The target is an HU domain-containing protein from Eubacteriales, a member of a family best known for binding DNA. The binder is a 77-residue miniprotein.

Target sequence: MKKEQSVENIGKRVGMQEIFTKIEKQSGYHSSELAGIWELMKQEMINCFQAGKSVDFGEDFGCMKTSLFIPADKFRTKKCTRLQVRFKAGFKLKKLLEIE

Starting binder sequence: MSKKKLKSLDDFLNEFKNSLKDYVKSKTGDEDVTVDATLEEDDDDGTFEITMDITSKGVNLDLVVDAFFGFFLKFLS

Predicted complex (target, then binder):
């Protein structure tokens, strides 16, 4: 049923390599170069999150904050990690999702 | 003055939650991934905020950042 693939793609994730390939076609930067830059950016974002800072990706996309917790549920304390992500979406992203 | 945004937002949130859960399971091999998610609209500026709680044996910030952006960037392509 090929005609419904676009609807089923809502909610599917996109791999970062696929994003880099599309940018390469648009810009001429090599996808391997973009992957290296992404890993550096991600490390700095992780450093910010671990310092309790939020990361602002611009007013049109949004602001992200994450927190790492030792699990509060005492019955699940062994080797589980609890992560909280808070993301405030900007107005442009809301329009792209076509949410009124 | 009913705004039916919550129905569309609910669908979006469920898809996001399921996508993140599947991604974390796939990358960690942990079958006991829990993802709880809520969404609140901010009436002051017309934006919305998502809060997600992920619990797993192998989840880390690297995985979550990749999963989060991979999901959202779908809508930009």
């Amino acid at each position: 049923m090929k005609k419904e693939q676009s609807v089923e793609n809502i909610g599917k994730r996109v791999g970062m390599q696929e994003i880099f390939t599309k940018i390469e076609k648009q810009s001429g930067y090599h996808s391997s170069e973009l992957a290296g830059i992404w890993e550096l950016m991600k490390q700095e974002m992780i450093n910010c999150f671990q310092a309790g800072k939020s990361v602002d990706f611009g007013e049109d996309f949004g602001c992200m904050k994450t927190s790492l917790f030792i699990p509060a549920d005492k019955f699940r304390t062994k080797k589980c990690t609890r992560l909280q992500v808070r993301f405030k979406a900007g107005f442009k992203l809301k329009k792209l999702l076509e949410i009124e | 003055m009913s705004k039916k945004k919550l129905k569309s937002l609910d669908d979006f949130l469920n898809e996001f939650k399921n996508s993140l859960k599947d991604y974390v399971k796939s990358k960690t091999g942990d079958e006991d991934v829990t993802v709880d998610a809520t969404l609140e609209e901010d009436d002051d500026d017309g934006t919305f905020e998502i809060t997600m709680d992920i619990t797993s044996k192998g989840v880390n910030l690297d995985l979550v950042v990749d999963a989060f952006f991979g999901f959202f960037l779908k809508f930009l392509s």

The site poses a mixed chemical problem. One target strand offers an exposed backbone edge flanked by basic side chains (Arg82, Arg86, Lys88), which calls for strand pairing and acidic partners. Beside it lies a greasy surface containing Trp38, Phe57, Phe61, Leu93 and Leu97, with the basic Lys42 near its rim. The starting binder laid its second strand (residues 47–56) along the target strand and its second helix (residues 60–76) over the greasy surface. Every structure, contact and ranking described here was computed; nothing was tested at the bench.

Each round combined three mutations and was compared with the baseline, the best design up to that point.

## Round 1: Lys5Arg, Thr34Ala, Phe69Arg

In the baseline, the binder's Phe69, on helix 2, sat against target Trp38, Phe57 and Phe61. Lys5, on helix 1, lay along Ile99 and Glu100 near the target's C-terminus, and Thr34 made only marginal contact with Arg76. The triple mutant came out far behind in the prediction, and the baseline stood. No reliable bound pose was obtained, so its contacts could not be compared. A plausible reason is that Arg69 would place a positive charge among aromatic residues, although the three mutations were not separated.

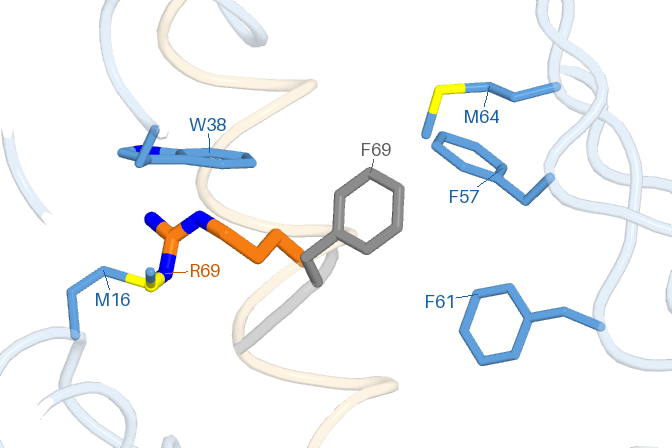
Phe69Arg, with the old side chain in gray, the new one in orange and target residues, including Trp38, Phe57 and Phe61, in blue. Dashes in these pictures mark polar contacts in a single prediction; the text follows the consensus of the predictions, so the two can differ.

## Round 2: Phe48Leu, Val59Phe, Phe71His

Phe48, on binder strand 2, paired through its backbone with target Ala89 while its ring covered Ala89, Lys94 and Leu97. Val59, in the loop before helix 2, touched Thr81 and Leu83; Phe71, on the helix, touched Gly11. Together the mutations were predicted to be harmful, and none was kept. Leu48 retained the backbone pairing but reached only Lys94, Phe59 held the same two contacts as valine, and His71 moved to Arg13. The smaller side chain at 48 may have covered less of the greasy surface, but the other two changes could also have contributed.

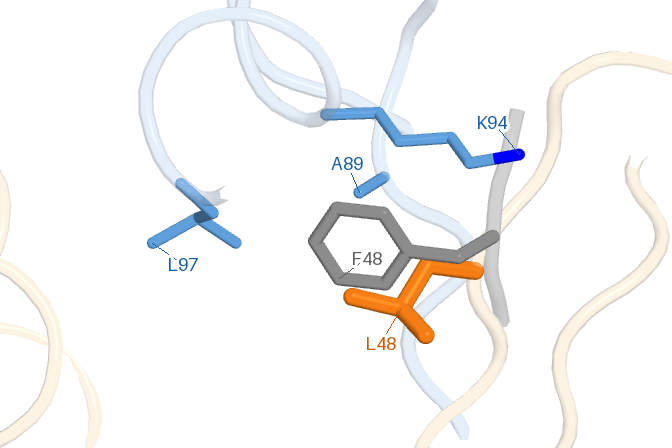
Phe48Leu beside target residues Ala89, Lys94 and Leu97.

## Round 3: Glu49Asp, Phe72His, Leu76Trp

Glu49, on strand 2, formed a salt bridge with target Arg86 and lay along Lys88. On helix 2, Phe72 was buried against Phe61, Phe87 and Leu93, and Leu76 met Leu96. Predicted binding was greatly reduced, leaving the baseline as it was. The model gave no dependable pose from which to read new contacts. Aspartate keeps the charge but is shorter, and histidine is more polar than phenylalanine; either could have cost something, as could the bulk of Trp76.

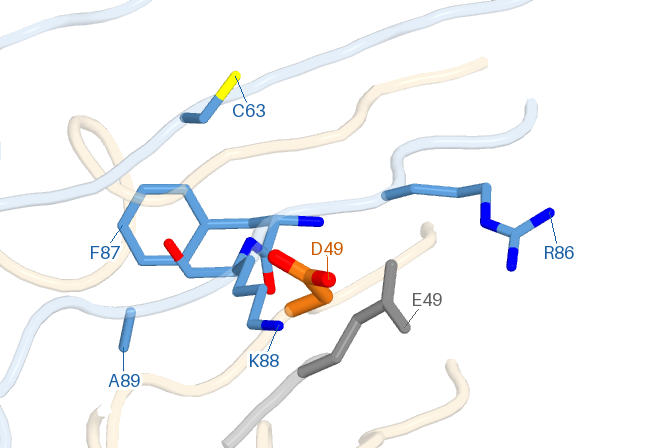
Glu49Asp laid onto the earlier design's pose, near target residues Arg86, Phe87 and Lys88.

## Round 4: Asp42Leu, Leu73Tyr, Leu76Met

Asp42, on binder strand 1, formed a salt bridge with Lys88. Leu73 rested on Met16 and Ile19, and Leu76 on Leu96. Predicted binding was essentially unchanged, so the baseline was retained. Leu42 still lay against Lys88, without the ionic contact; Tyr73 touched Val14 and Ile19; Met76 reached Phe61 as well as Leu96. Glu41 also lost its salt bridge with Lys94. The new nonpolar contacts may have offset the lost charge pairs.

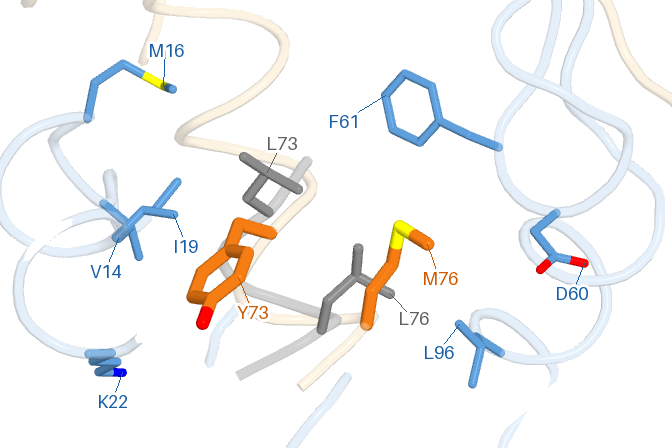
Leu73Tyr and Leu76Met near target residues Val14, Ile19, Phe61 and Leu96.

## Round 5: Asp62Glu, Phe71Tyr, Lys74Ile

Asp62, early in helix 2, formed a salt bridge with target Lys42 but also lay near the like-charged Glu39. Phe71 touched Gly11, and Lys74 ran along Asn9 and Val14. This combination was predicted to bind much worse and was dropped. Without a trustworthy pose, the contacts do not explain the result. All three changes look modest on paper: one preserves charge, one adds a hydroxyl, and one replaces a charged chain with a greasy one.

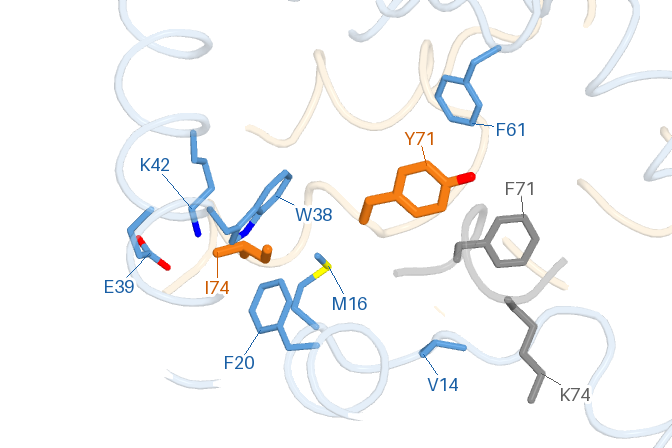
Lys74Ile and Phe71Tyr laid onto the earlier design's pose, with target residues including Val14, Met16 and Phe61.

## Round 6: Thr47Ile, Ile50Asp, Lys74Arg

Thr47 lay over target Lys88, Ala89 and Gly90 at the start of strand 2. Ile50 paired backbone to backbone with Phe87, and Lys74 again touched Asn9 and Val14. The mutant fell far behind the baseline in the prediction, and nothing was carried forward. Its pose was too uncertain to compare contacts. Ile50Asp, which puts a charge where a greasy side chain had been, is the most drastic chemical change of the three and a reasonable suspect, but it was not isolated.

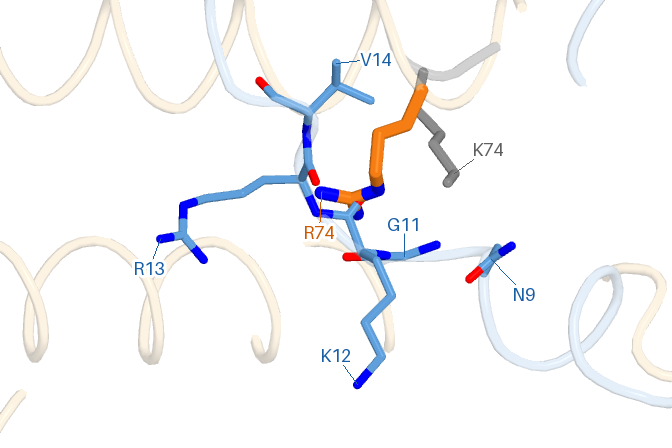
Lys74Arg laid onto the earlier design's pose, with target residues including Asn9, Arg13 and Val14.

## Round 7: Glu49Ser, Asp66Ser, Phe69Glu

Glu49 held its salt bridge with Arg86. On helix 2, Asp66 formed a salt bridge with Lys42 and a hydrogen bond with Trp38, while Phe69 filled the space beside Trp38, Phe57 and Phe61. The prediction placed this design behind, and the baseline was unchanged. Ser49 made only faint contact with Phe87 and Lys88. Ser66 hydrogen-bonded to Arg13 through its backbone, and Glu69 met Met16 and Trp38 but neither phenylalanine. The losses of two acidic partners and of an aromatic ring all fit the result.

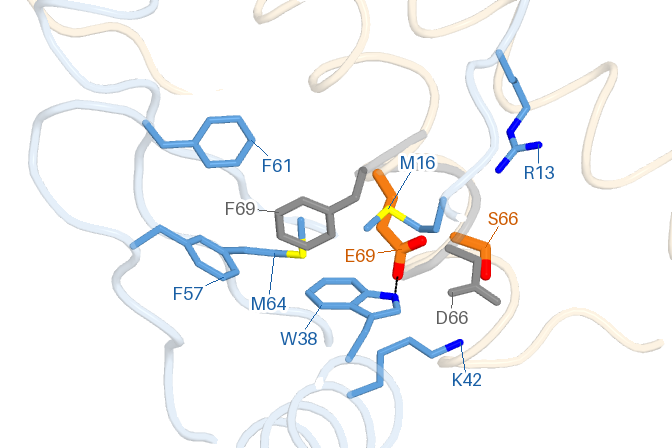
Phe69Glu and Asp66Ser, with target residues including Arg13, Trp38, Lys42, Phe57 and Phe61.

## Round 8: Asp45Asn, Met52Leu, Ile54Leu

Asp45, in the turn before strand 2, formed a salt bridge with Lys88. Met52 and Ile54 paired through their backbones with Val85 and Leu83. The set was predicted to be harmless but no improvement, so the baseline stayed in place. Both backbone pairings survived, and Leu52 also touched the side chain of Val85. Asn45 lost the salt bridge and only grazed Phe91. Swaps among greasy residues seem to be tolerated here because the strand pairing does not depend on those side chains.

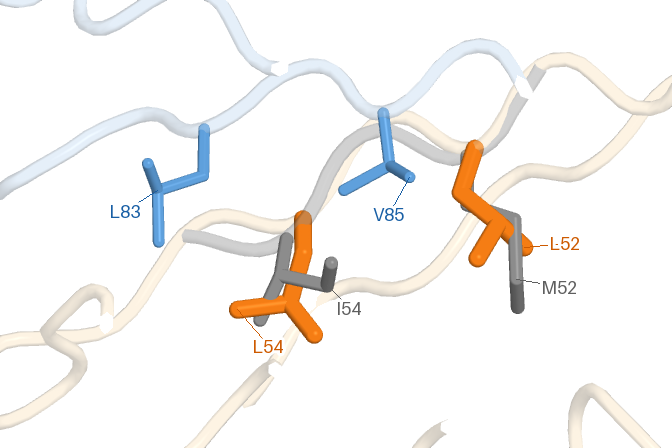
Met52Leu and Ile54Leu beside target residues Leu83 and Val85.

## Round 9: Gly70Leu, Lys74Asn, Leu76Phe

Gly70, midway along helix 2, made a backbone hydrogen bond with target Val14. Lys74 touched Asn9 and Val14, and Leu76 touched Leu96. This design came out ahead in the prediction and became the new baseline, carrying all three mutations. Leu70 gave up the backbone bond but covered Gly15 and Met16; the side chain of Asn74 hydrogen-bonded to the backbone of Val14; and Phe76 lay against Leu93 and Leu97. Added greasy contact probably helped, even though the salt bridge from Asp45 to Lys88 was lost. The individual contributions remain unknown.

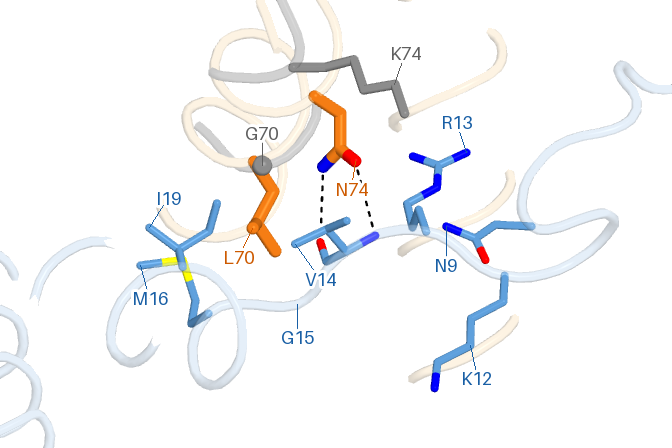
Lys74Asn and Gly70Leu, with target residues including Val14, Gly15 and Met16.

## Round 10: Ser8Tyr, Thr55Ile, Lys57Pro

Ser8, on helix 1, had no lasting contact with the target. Thr55, near the end of strand 2, touched Cys80, and Lys57, in the following loop, came only loosely near Lys78, Lys79 and Cys80. Predicted binding held level, and the baseline did not change. Tyr8 lay against Ile99, Ile55 reached Arg82 as well as Cys80, and Pro57 touched Cys80. These extra contacts were at the edge of the interface, which may be why they added little.

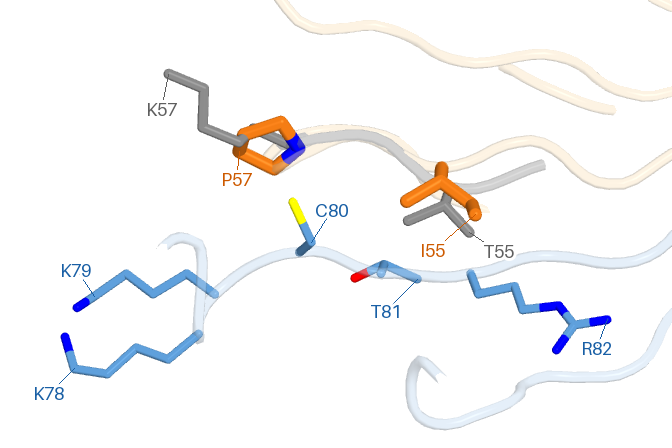
Thr55Ile and Lys57Pro near target residues Lys78, Lys79, Cys80 and Arg82.

## Round 11: Ser19Gly, Thr55Ile, Leu70Ser

Ser19, on helix 1, hydrogen-bonded to Arg13. Thr55 touched Cys80, and Leu70, acquired in round 9, covered Gly15 and Met16. The mutant was predicted to bind worse, and the baseline was kept. Gly19 lost the hydrogen bonds, Ser70 kept only Met16, and Ile55 shifted to Arg82. Because Thr55Ile had also been part of the neutral set in round 10, suspicion falls more on the smaller residues at 19 and 70, which could not be told apart.

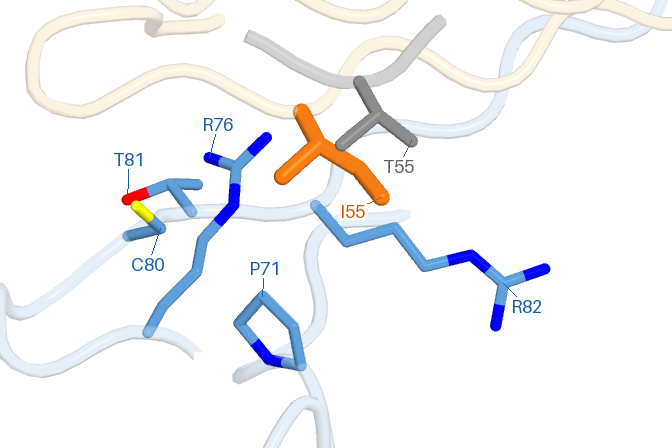
Thr55Ile, with target residues including Cys80, Thr81 and Arg82.

## Round 12: Lys5Glu, Met52Leu, Val65Leu

Lys5 barely met Ile99. Met52 paired with Val85 and touched its side chain, while Val65, on helix 2, lay against Trp38, Lys42 and Phe49. The combination was predicted to bind better, and all three mutations entered the baseline. Leu65 gave up Trp38 but kept Lys42 and Phe49 and added Met45, Ile46 and Met64. Leu52 kept the contacts of methionine, whereas Glu5 sat near the like-charged Glu100. The larger side chain at 65 offers the clearest explanation, though not a proven one.

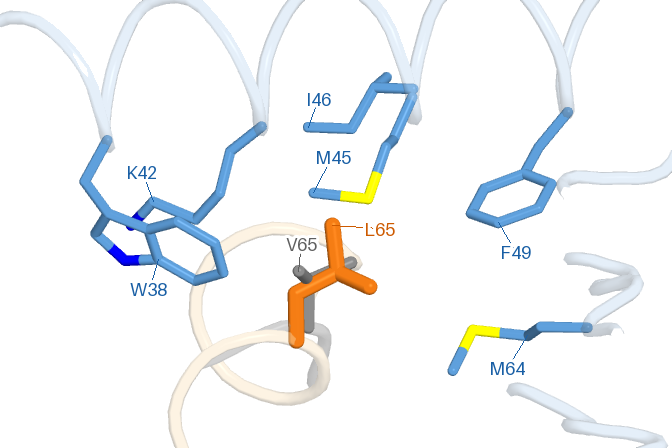
Val65Leu, with target residues including Trp38, Lys42, Met45, Ile46 and Met64.

## Round 13: Leu9Met, Phe48Tyr, Leu65Tyr

Leu9, on helix 1, grazed Leu97. Phe48 covered Ala89, Lys94 and Leu97, and the newly introduced Leu65 was surrounded by Lys42, Met45, Ile46, Phe49 and Met64. The prediction put the mutant far behind, so the baseline survived intact. With no firm pose, new contacts could not be assigned. Tyrosine brings a polar hydroxyl to two largely greasy positions and extra size at 65, either of which may have been unfavorable.

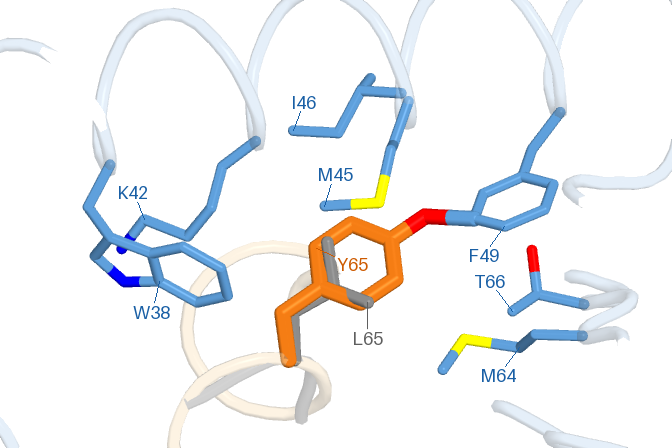
Leu65Tyr, with target residues including Lys42, Met45, Ile46, Phe49 and Met64.

## Round 14: Phe48Met, Ile50Leu, Asn74His

Phe48 kept the contacts described in round 13. Ile50 paired through its backbone with Phe87, and the side chain of Asn74 hydrogen-bonded to the backbone of Val14. Predicted binding dropped sharply, and the baseline was left alone. Both strand pairings persisted, but Met48 touched only Lys94 beyond its pairing, and His74 made no lasting contact. The loss of the aromatic ring at 48 and of the hydrogen bond at 74 both fit the decline.

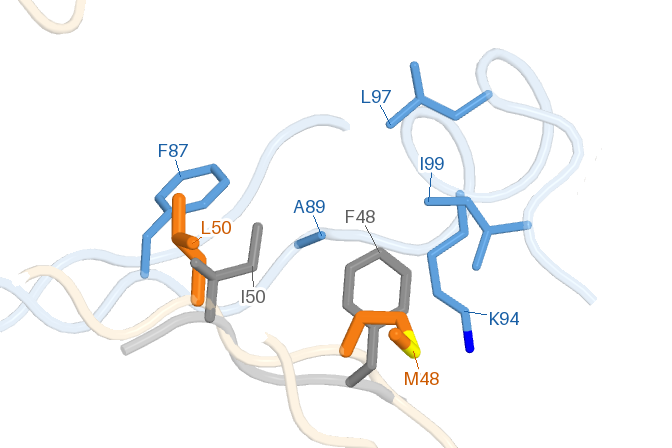
Phe48Met and Ile50Leu, with target residues including Phe87, Ala89, Lys94 and Leu97.

## Round 15: Lys3Glu, Ser8Tyr, Leu73Tyr

Neither Lys3 nor Ser8, both on helix 1, had a lasting contact with the target; Leu73, on helix 2, touched Ile19. This set was predicted to be helpful, and its three mutations joined the baseline. Glu3 remained without a steady contact, Tyr8 reached Leu97, and Tyr73 touched Val14 as well as Ile19. Phe48 lost its packing on Ala89 and Leu97. The two larger aromatic side chains may have more than compensated, although each had earlier appeared in a neutral combination.

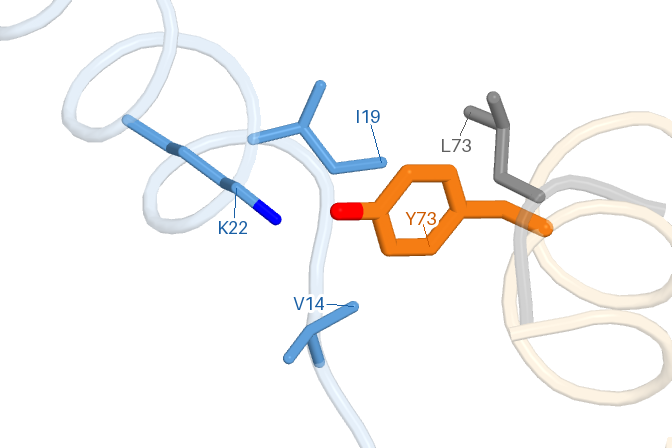
Leu73Tyr near target residues Val14, Ile19 and Lys22.

## Round 16: Thr55Lys, Val59Leu, Phe75Gln

Thr55 sat loosely near Cys80, Thr81 and Arg82, Val59 touched Thr81, and Phe75, near the end of helix 2, had no lasting contact. The mutant was predicted to bind worse, and the baseline was not replaced. Lys55 lay against Arg82, Leu59 kept Thr81, and Gln75 remained without contact. Asp53 lost its hydrogen bond with Gln84. Placing a lysine beside an arginine brings like charges together, which may have contributed.

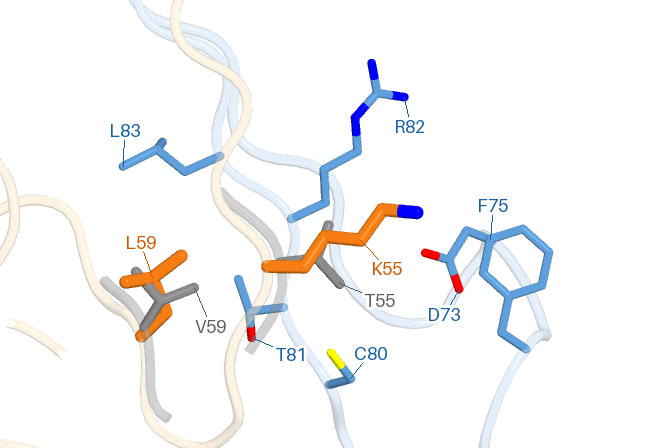
Thr55Lys and Val59Leu, with target residues including Cys80, Thr81, Arg82 and Leu83.

## Final design

The best design overall was the one from round 15, predicted to bind far better than the starting binder.

Final binder sequence: MSEKELKYLDDFLNEFKNSLKDYVKSKTGDEDVTVDATLEEDDDDGTFEITLDITSKGVNLDLVLDAFFLFFYNFFS

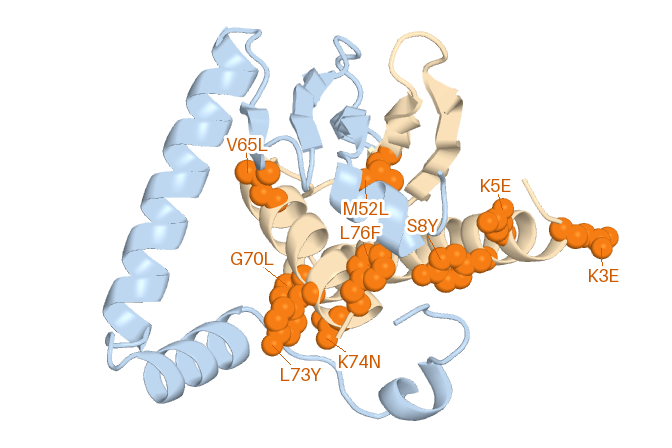
The whole final complex, with the target in pale blue, the binder in pale orange and the side chains that differ from the start as orange spheres.

## What this target wants from a binder

The predictions favor a binder strand paired with target residues 81–89 and carrying acids opposite its basic side chains. Glu49 faces Arg86 and Asp53 faces Arg82; both replacements of Glu49, with aspartate and serine, appeared in losing sets. Charge at the edge seems more negotiable, since sets that removed Asp42 or Asp45 stayed level. Position 48 favors phenylalanine: leucine, methionine and tyrosine all came in sets that fell behind.

On helix 2, Phe69 should stay aromatic beside Trp38, Phe57 and Phe61, as both charged replacements accompanied losses. Position 65 appears to want leucine, larger than valine but without tyrosine's bulk and hydroxyl. Leucine suits 70, tyrosine is acceptable or better at 73, and phenylalanine is the best-supported choice at 76. Asp66 is worth keeping for Lys42 and Trp38. At 74, asparagine was favored, while sets with isoleucine, arginine or histidine fared much worse.

The main things to avoid are charges in the greasy surface, lost acids opposite Arg86, and added positive charge near Arg82. Because mutations were always tested in threes, these remain predicted preferences for positions, not measured effects of single residues.